A phenylalanine, set on a helix between a hydrophobic patch and a row of polar side chains, marked the binding site on the target, a RES domain-containing protein from Bacteroidota.

Target sequence: MMLVYRIASCQHINDLSGKGAALYGGRWNSKDIHMVYTAESAALALLETVVHIGKIPERGYCMITIKIPSDKILRTKPDKLPADWHKNPAPDILKTFGDQYIDEGKYVAMQVPSVIMPEGHNFLLNPAHADFKKVKITAQRTLTIDERLLHARGIQ

Starting minibinder: LLSNMSREDQRRFHKRFRRFLRRRRAARRNGGSSGPHRGASPDAASAFMSFFRRMLRAFFDER

Predicted starting complex, target first:
Amino acid sequence: MMLVYRIASCQHINDLSGKGAALYGGRWNSKDIHMVYTAESAALALLETVVHIGKIPERGYCMITIKIPSDKILRTKPDKLPADWHKNPAPDILKTFGDQYIDEGKYVAMQVPSVIMPEGHNFLLNPAHADFKKVKITAQRTLTIDERLLHARGIQ
Amino acid sequence: LLSNMSREDQRRFHKRFRRFLRRRRAARRNGGSSGPHRGASPDAASAFMSFFRRMLRAFFDER
């Protein structure tokens, strides 16, 4: 078992269905593919949140600590990713990799490098995996984002 | 093959993959035990999946 971290609106923080990713798609998933994006550390989760803030949620941000199985993780080889994997817009092949990982159902999580800090990793959980029943939220708290981070983004 | 795909080629490959994936998910919803019989000759879809799985393995550290 290992710990991963997720920051989201407090209204939706306990929803581990992956429907947010399915609705919009992401770097590693197409629309209609359910995936839960988490980070290896709280600090990385915060960085991931701050760089993508558009509008601050009405009920604020919450953070959850999630305990996940560590024996069925698909780990990326960083040196084998396409050279432009970190660019915006992302190459579509990344969505293909994520979609197949979900559909195959062999792993409960996929470990990928963070675009924000490639030395760190994000863990993309498969809510449809048989071992997802072992995934547990072990802590939750409200999160006040440091005002200096918001000012750096031009957010009030 | 993989490292030489342009962004446009990746987009086309992904669209083809998504079409295959949608058909596969639909078949599972309709009772996956009644699919094509085992022993059917390999076809383009099977060859596509074998190639794709090999491509995927190149990017991941699998056991």
């Amino acid at each position: 078992m290992m710990l991963v971290y997720r920051i989201a609106s407090c209204q939706h923080i306990n929803d581990l269905s992956g429907k947010g990713a399915a609705l919009y798609g992401g770097r590693w998933n197409s629309k209609d593919i359910h995936m839960v994006y988490t980070a290896e550390s709280a600090a990385l989760a915060l960085l991931e949140t701050v760089v993508h803030i558009g509008k601050i949620p009405e009920r604020g941000y919450c953070m959850i600590t999630i305990k996940i199985p560590s024996d069925k993780i698909l780990r990326t080889k960083p040196d084998k990713l396409p050279a432009d994997w970190h660019k915006n817009p992302a190459p579509d092949i990344l969505k293909t990799f994520g979609d197949q990982y979900i559909d195959e159902g062999k792993y409960v999580a996929m470990q990928v490098p963070s675009v924000i800090m490639p030395e760190g990793h994000n863990f993309l959980l498969n809510p449809a995996h048989a071992d997802f029943k072992k995934v547990k939220i072990t802590a939750q708290r409200t999160l006040t984002i440091d005002e200096r981070l918001l000012h750096a983004r031009g957010i009030q | 093959l993989l490292s030489n795909m342009s962004r446009e080629d990746q987009r086309r490959f992904h669209k083809r993959f998504r079409r295959f994936l949608r058909r596969r998910r639909a078949a599972r919803r309709n009772g996956g035990s009644s699919g094509p019989h085992r022993g059917a000759s390999p076809d383009a879809a099977s060859a596509f999946m074998s190639f794709f799985r090999r491509m995927l393995r190149a990017f991941f550290d699998e056991r």

That phenylalanine was Phe97. The binder's first helix ran along the target's helix from Ile93 to Asp103, while its second helix and tail covered Phe97 and the neighboring strands. All structures and outcomes here were computed, with each predicted interface judged in place of an experiment. Each mutant was built from, and compared with, the working design, the best found up to that point.

## Mutant 1: Arg28His and Phe59Arg

Arg28, in the first helix, formed a salt bridge with target Asp103; Phe59, in the second, lay against target Leu81 and Phe97. Changing both made the binder underperform in silico. His28 made no lasting contact, and Arg59 traded Leu81 for Lys80. Either loss could have been responsible.

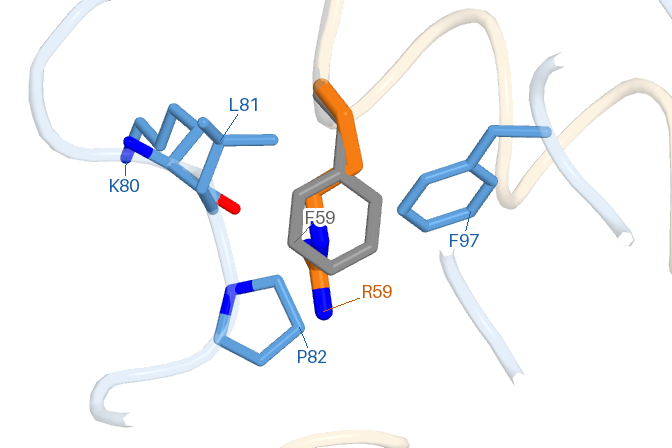
Phe59Arg near target Lys80, Leu81 and Phe97, with the old side chain gray, the new one orange and target residues blue. The close-ups each come from a single predicted structure, whose polar contacts are dashed; the text counts only contacts that most of the models share.

## Mutant 2: Leu56Met and Glu62Val

Leu56, in the second helix, touched target Phe97 and Gln100, and Glu62, in the tail, touched target Leu74. This mutant outperformed the starting binder in silico and became the working design. Met56 kept Phe97, Val62 only grazed the target, and the backbone of binder Arg63 gained hydrogen bonds to Lys106 and Tyr107. Removing a charge beside Leu74 may have helped, although neither change was tested alone.

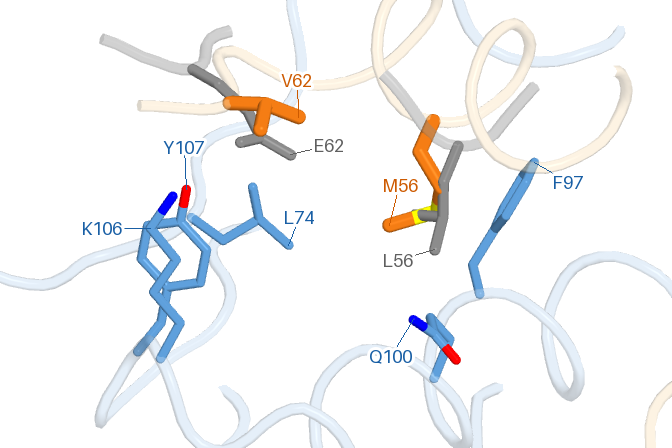
Leu56Met and Glu62Val near target Leu74, Phe97 and Gln100.

## Mutant 3: Arg18Lys

In the working design, Arg18 of the first helix touched target Ser30, hydrogen-bonded to the Lys31 backbone and formed a salt bridge with Asp99. Lysine performed about equally and was not adopted. It lost the hydrogen bond but kept the other contacts, suggesting that the bond was dispensable.

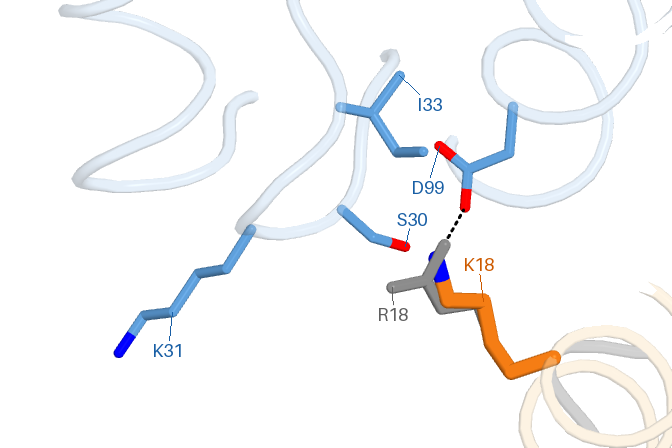
Arg18Lys near target Ser30, Lys31 and Asp99.

## Mutant 4: Arg7Leu and Met55Ile

Arg7, early in the first helix, paired with target Asp84, bonded to the Pro89 backbone and rested on Pro91. Met55, in the second, touched target Ile93 and Phe97. The pair of changes underperformed in silico. Leu7 kept only Pro91, and Ile55 only Phe97. New polar contacts from binder Gln10 and Arg11 apparently did not compensate.

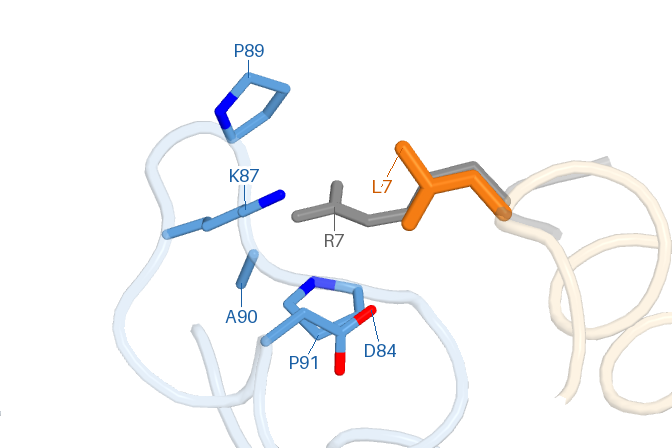
Arg7Leu near target Asp84, Pro89 and Pro91.

## Mutant 5: Arg18Tyr

Tyrosine replaced the arginine that linked target Ser30, Lys31 and Asp99. In silico, it underperformed. Tyr18 retained the first two contacts and added a hydrogen bond to target Asp32, but its neutral ring could not form the Asp99 salt bridge, the likely cost.

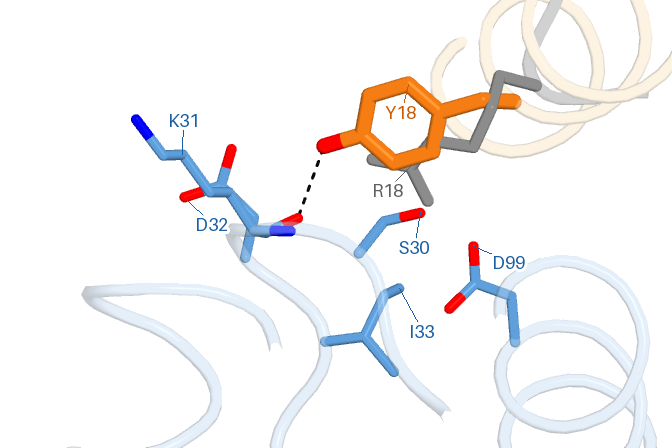
Arg18Tyr near target Ser30, Lys31, Asp32 and Asp99.

## Mutant 6: Arg18Thr

The same arginine, reaching both the target's Ser30 loop and Asp99, was shortened to threonine. This mutant also underperformed in silico, with Thr18 merely brushing Ser30. Together, the three replacements suggested that the position needed a long, positive side chain.

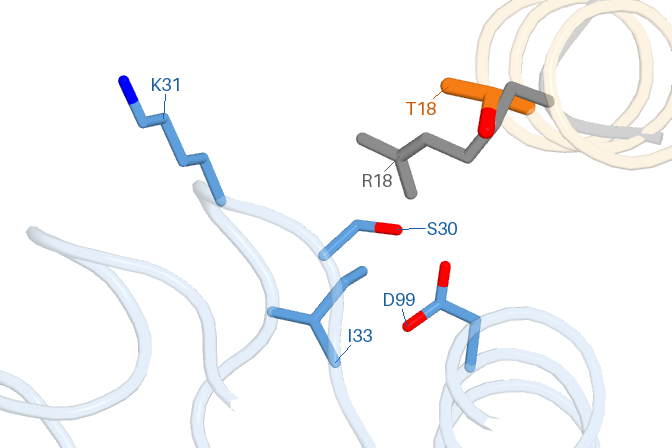
Arg18Thr near target Ser30, Lys31 and Asp99.

## Mutant 7: Gln10Arg, Phe13Leu, Arg57Lys and Phe60Lys

In the first helix, Gln10 touched target Ile93, and Phe13 touched Ile93 and Thr96. Arg57 bonded through its backbone to target Lys77, and Phe60, in the tail, nestled against target Leu74, Thr76, Phe97 and Met110. The mutant underperformed severely in silico and could not be placed reliably on the target. A charge in the hydrophobic site of Phe60 was a plausible cause, but the four changes could not be separated.

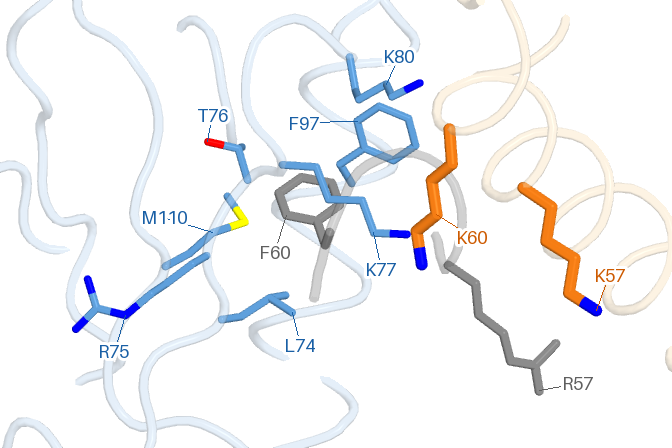
Phe60Lys and Arg57Lys, laid onto the earlier design's pose, near target Leu74, Lys77, Phe97 and Met110.

## Mutant 8: Met56Pro

Met56 rested against target Phe97 from the second helix. With proline there, the binder underperformed in silico. The Phe97 contact disappeared, as did the backbone hydrogen bonds of binder Arg57 and Arg63. Proline lacks an amide hydrogen and probably distorted the helix, displacing the tail.

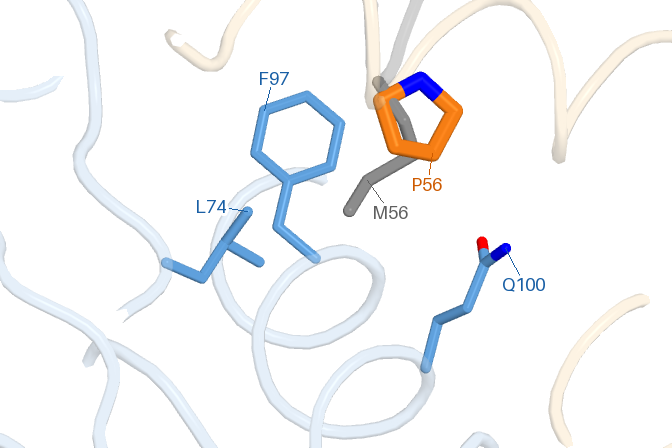
Met56Pro near target Leu74, Phe97 and Gln100.

## Mutant 9: Phe60Trp

Phe60, lodged among target Leu74, Thr76, Phe97 and Met110, was enlarged to tryptophan. The larger ring underperformed in silico. It lost Met110, and binder residues 55, 57 and 59 each lost a contact, as though the indole were too bulky to settle into the site.

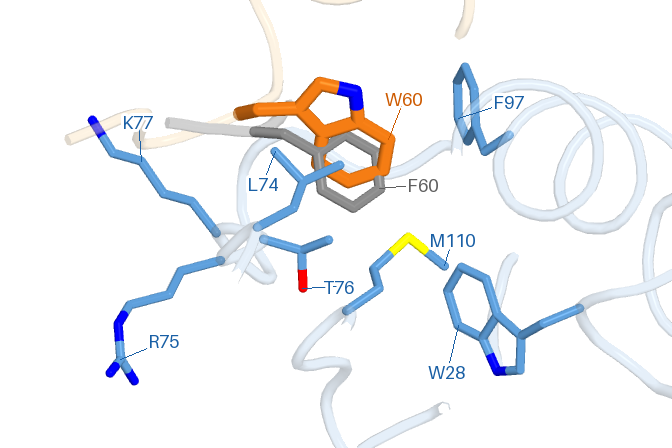
Phe60Trp near target Leu74, Thr76, Phe97 and Met110.

## Mutant 10: His14Asp

His14, midway along the first helix, hydrogen-bonded to target Ser30 and Thr96 and lay against Asp92 and Lys95. Aspartate underperformed by a wide margin in silico, leaving no trustworthy model of the complex. The change presumably removed well-fitted contacts while bringing a negative charge near target Asp92 and Asp99.

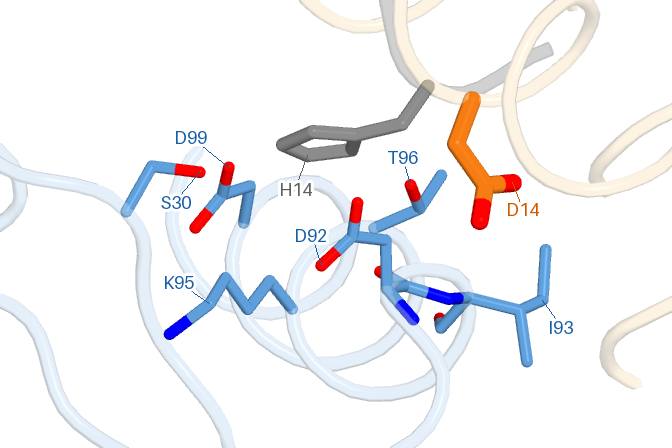
His14Asp near target Ser30, Asp92, Thr96 and Asp99.

## Mutant 11: Phe17Tyr

Phe17, in the first helix, lay across target Thr96, Asp99 and Gln100. Tyrosine outperformed it in silico and was carried forward. The ring kept all three contacts and added hydrogen bonds to the side chain and backbone of Gln100. A hydroxyl seemed to suit this polar surface.

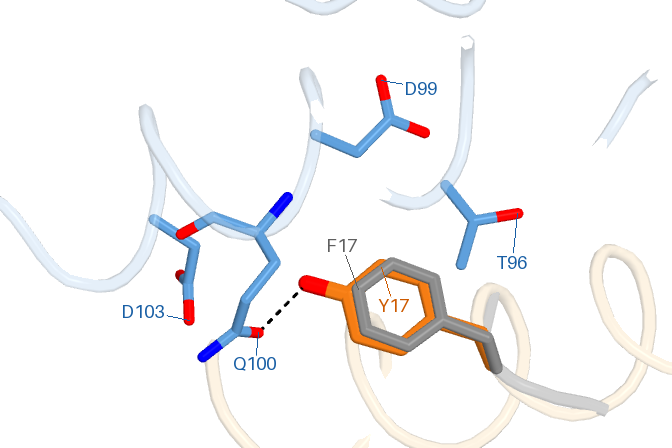
Phe17Tyr near target Thr96, Asp99 and Gln100.

## Mutant 12: Tyr17Thr, Arg18Ile, Met55Trp and Arg63Phe

Tyr17 bonded to target Gln100, Arg18 paired with Asp99, Met55 touched Ile93 and Phe97, and the terminal Arg63 backbone bonded to Lys106 and Tyr107. In silico, replacing all four underperformed badly, and the binder's placement became uncertain. Losing the polar contacts at 17 and 18 probably contributed, though no single change could be blamed.

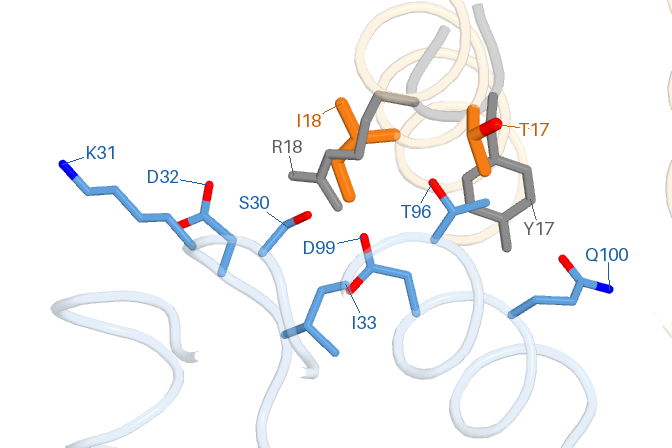
Arg18Ile and Tyr17Thr near target Ser30, Asp99 and Gln100.

## Mutant 13: Met49Leu

Met49, in the second helix, only skimmed target Gln100. The leucine mutant underperformed in silico. Leu49 made no persistent contact, and binder Leu2 lost target Pro82, but such small differences did not clearly explain the result.

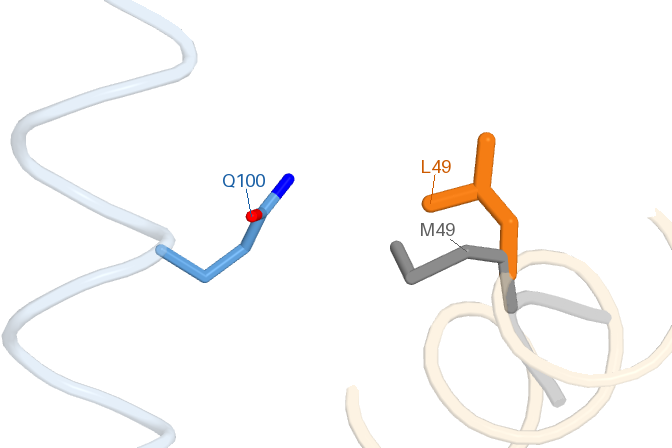
Met49Leu near target Gln100.

## Mutant 14: Gln10Val, Phe52Val, Ala58His and Phe59Tyr

Gln10 touched target Ile93. In the second helix, Phe52 covered target Thr96, Phe97 and Gln100, Ala58 grazed Lys77 and Lys80, and Phe59 lay against Lys80, Leu81, Pro82 and Phe97. This combination outperformed the working design in silico and replaced it. Val10 added Asp92, Val52 kept only Gln100, and His58 and Tyr59 preserved their predecessors' contacts. Valine may have suited Ile93 better than glutamine did, but the gain could be credited only to the set.

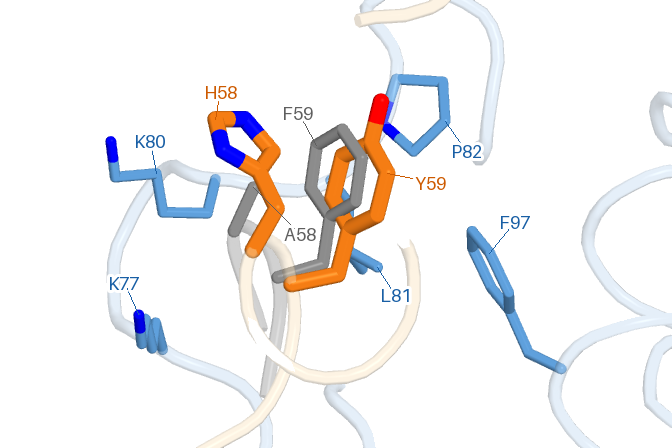
Phe59Tyr and Ala58His near target Lys77, Lys80, Leu81, Pro82 and Phe97.

## Mutant 15: Lys15Arg

Lys15, in the first helix, had no sustained contact with the target. Arginine matched it in silico and was not retained. It too made no stable contact, consistent with a position outside the interface.

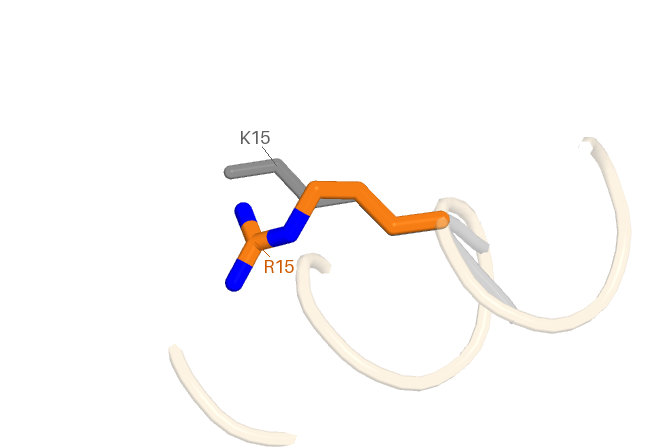
Lys15Arg, with no target residue close enough to be drawn.

## Mutant 16: Arg7Ala, Tyr17Leu, Leu21Lys and Arg57Tyr

Arg7 paired with target Asp84, Tyr17 bonded to Gln100, Leu21 touched Asp103, and the Arg57 backbone bonded to Lys77. The mutant greatly underperformed in silico. The binder shifted, bringing Leu17 and Lys21 to target Asp92; Ala7 lost contact, while Tyr57 kept the backbone bond. Removing several anchors together probably let the first helix slip.

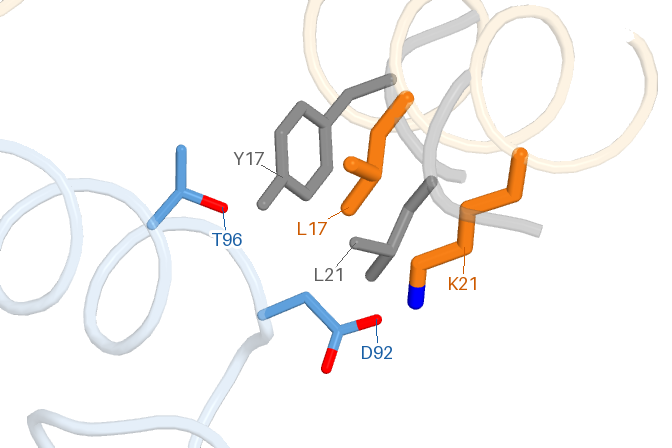
Tyr17Leu and Leu21Lys near target Asp92 and Thr96, with the old binder laid onto the new pose.

## The final design and its site

Mutant 14 was the best overall, far outperforming the starting binder in silico with a confidently predicted interface. It carried Gln10Val, Phe17Tyr, Phe52Val, Leu56Met, Ala58His, Phe59Tyr and Glu62Val.

Final sequence: LLSNMSREDVRRFHKRYRRFLRRRRAARRNGGSSGPHRGASPDAASAFMSFVRRMMRHYFDVR

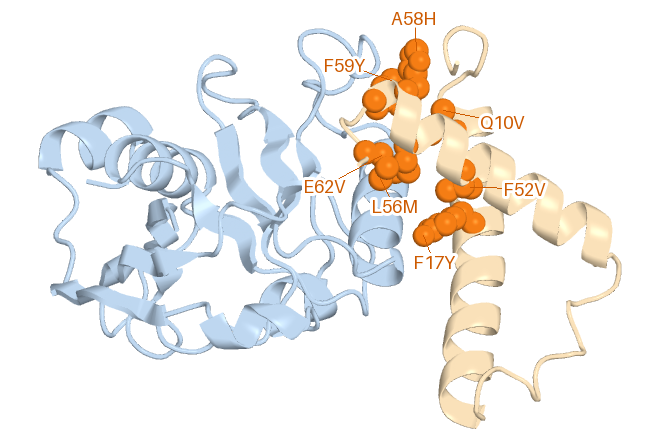
The final complex, with the target pale blue, the binder pale orange and side chains that differ from the start as orange spheres.

The predictions favored hydrophobic cover around target Phe97, supplied by methionines at binder positions 55 and 56, an aromatic ring at 59 and phenylalanine at 60, with the tail's backbone bonded to target Arg75, Lys106 and Tyr107. Along the first helix they favored histidine at 14, tyrosine at 17 facing Gln100, and arginine or lysine at 18 facing Asp99. Arginines at 7, 24 and 28 met target Asp84 and Asp103, although none was tested alone. The changes to avoid, by these predictions, were aspartate at 14, uncharged residues at 18, leucine at 49, proline at 56, and tryptophan, or probably a charge, at 60.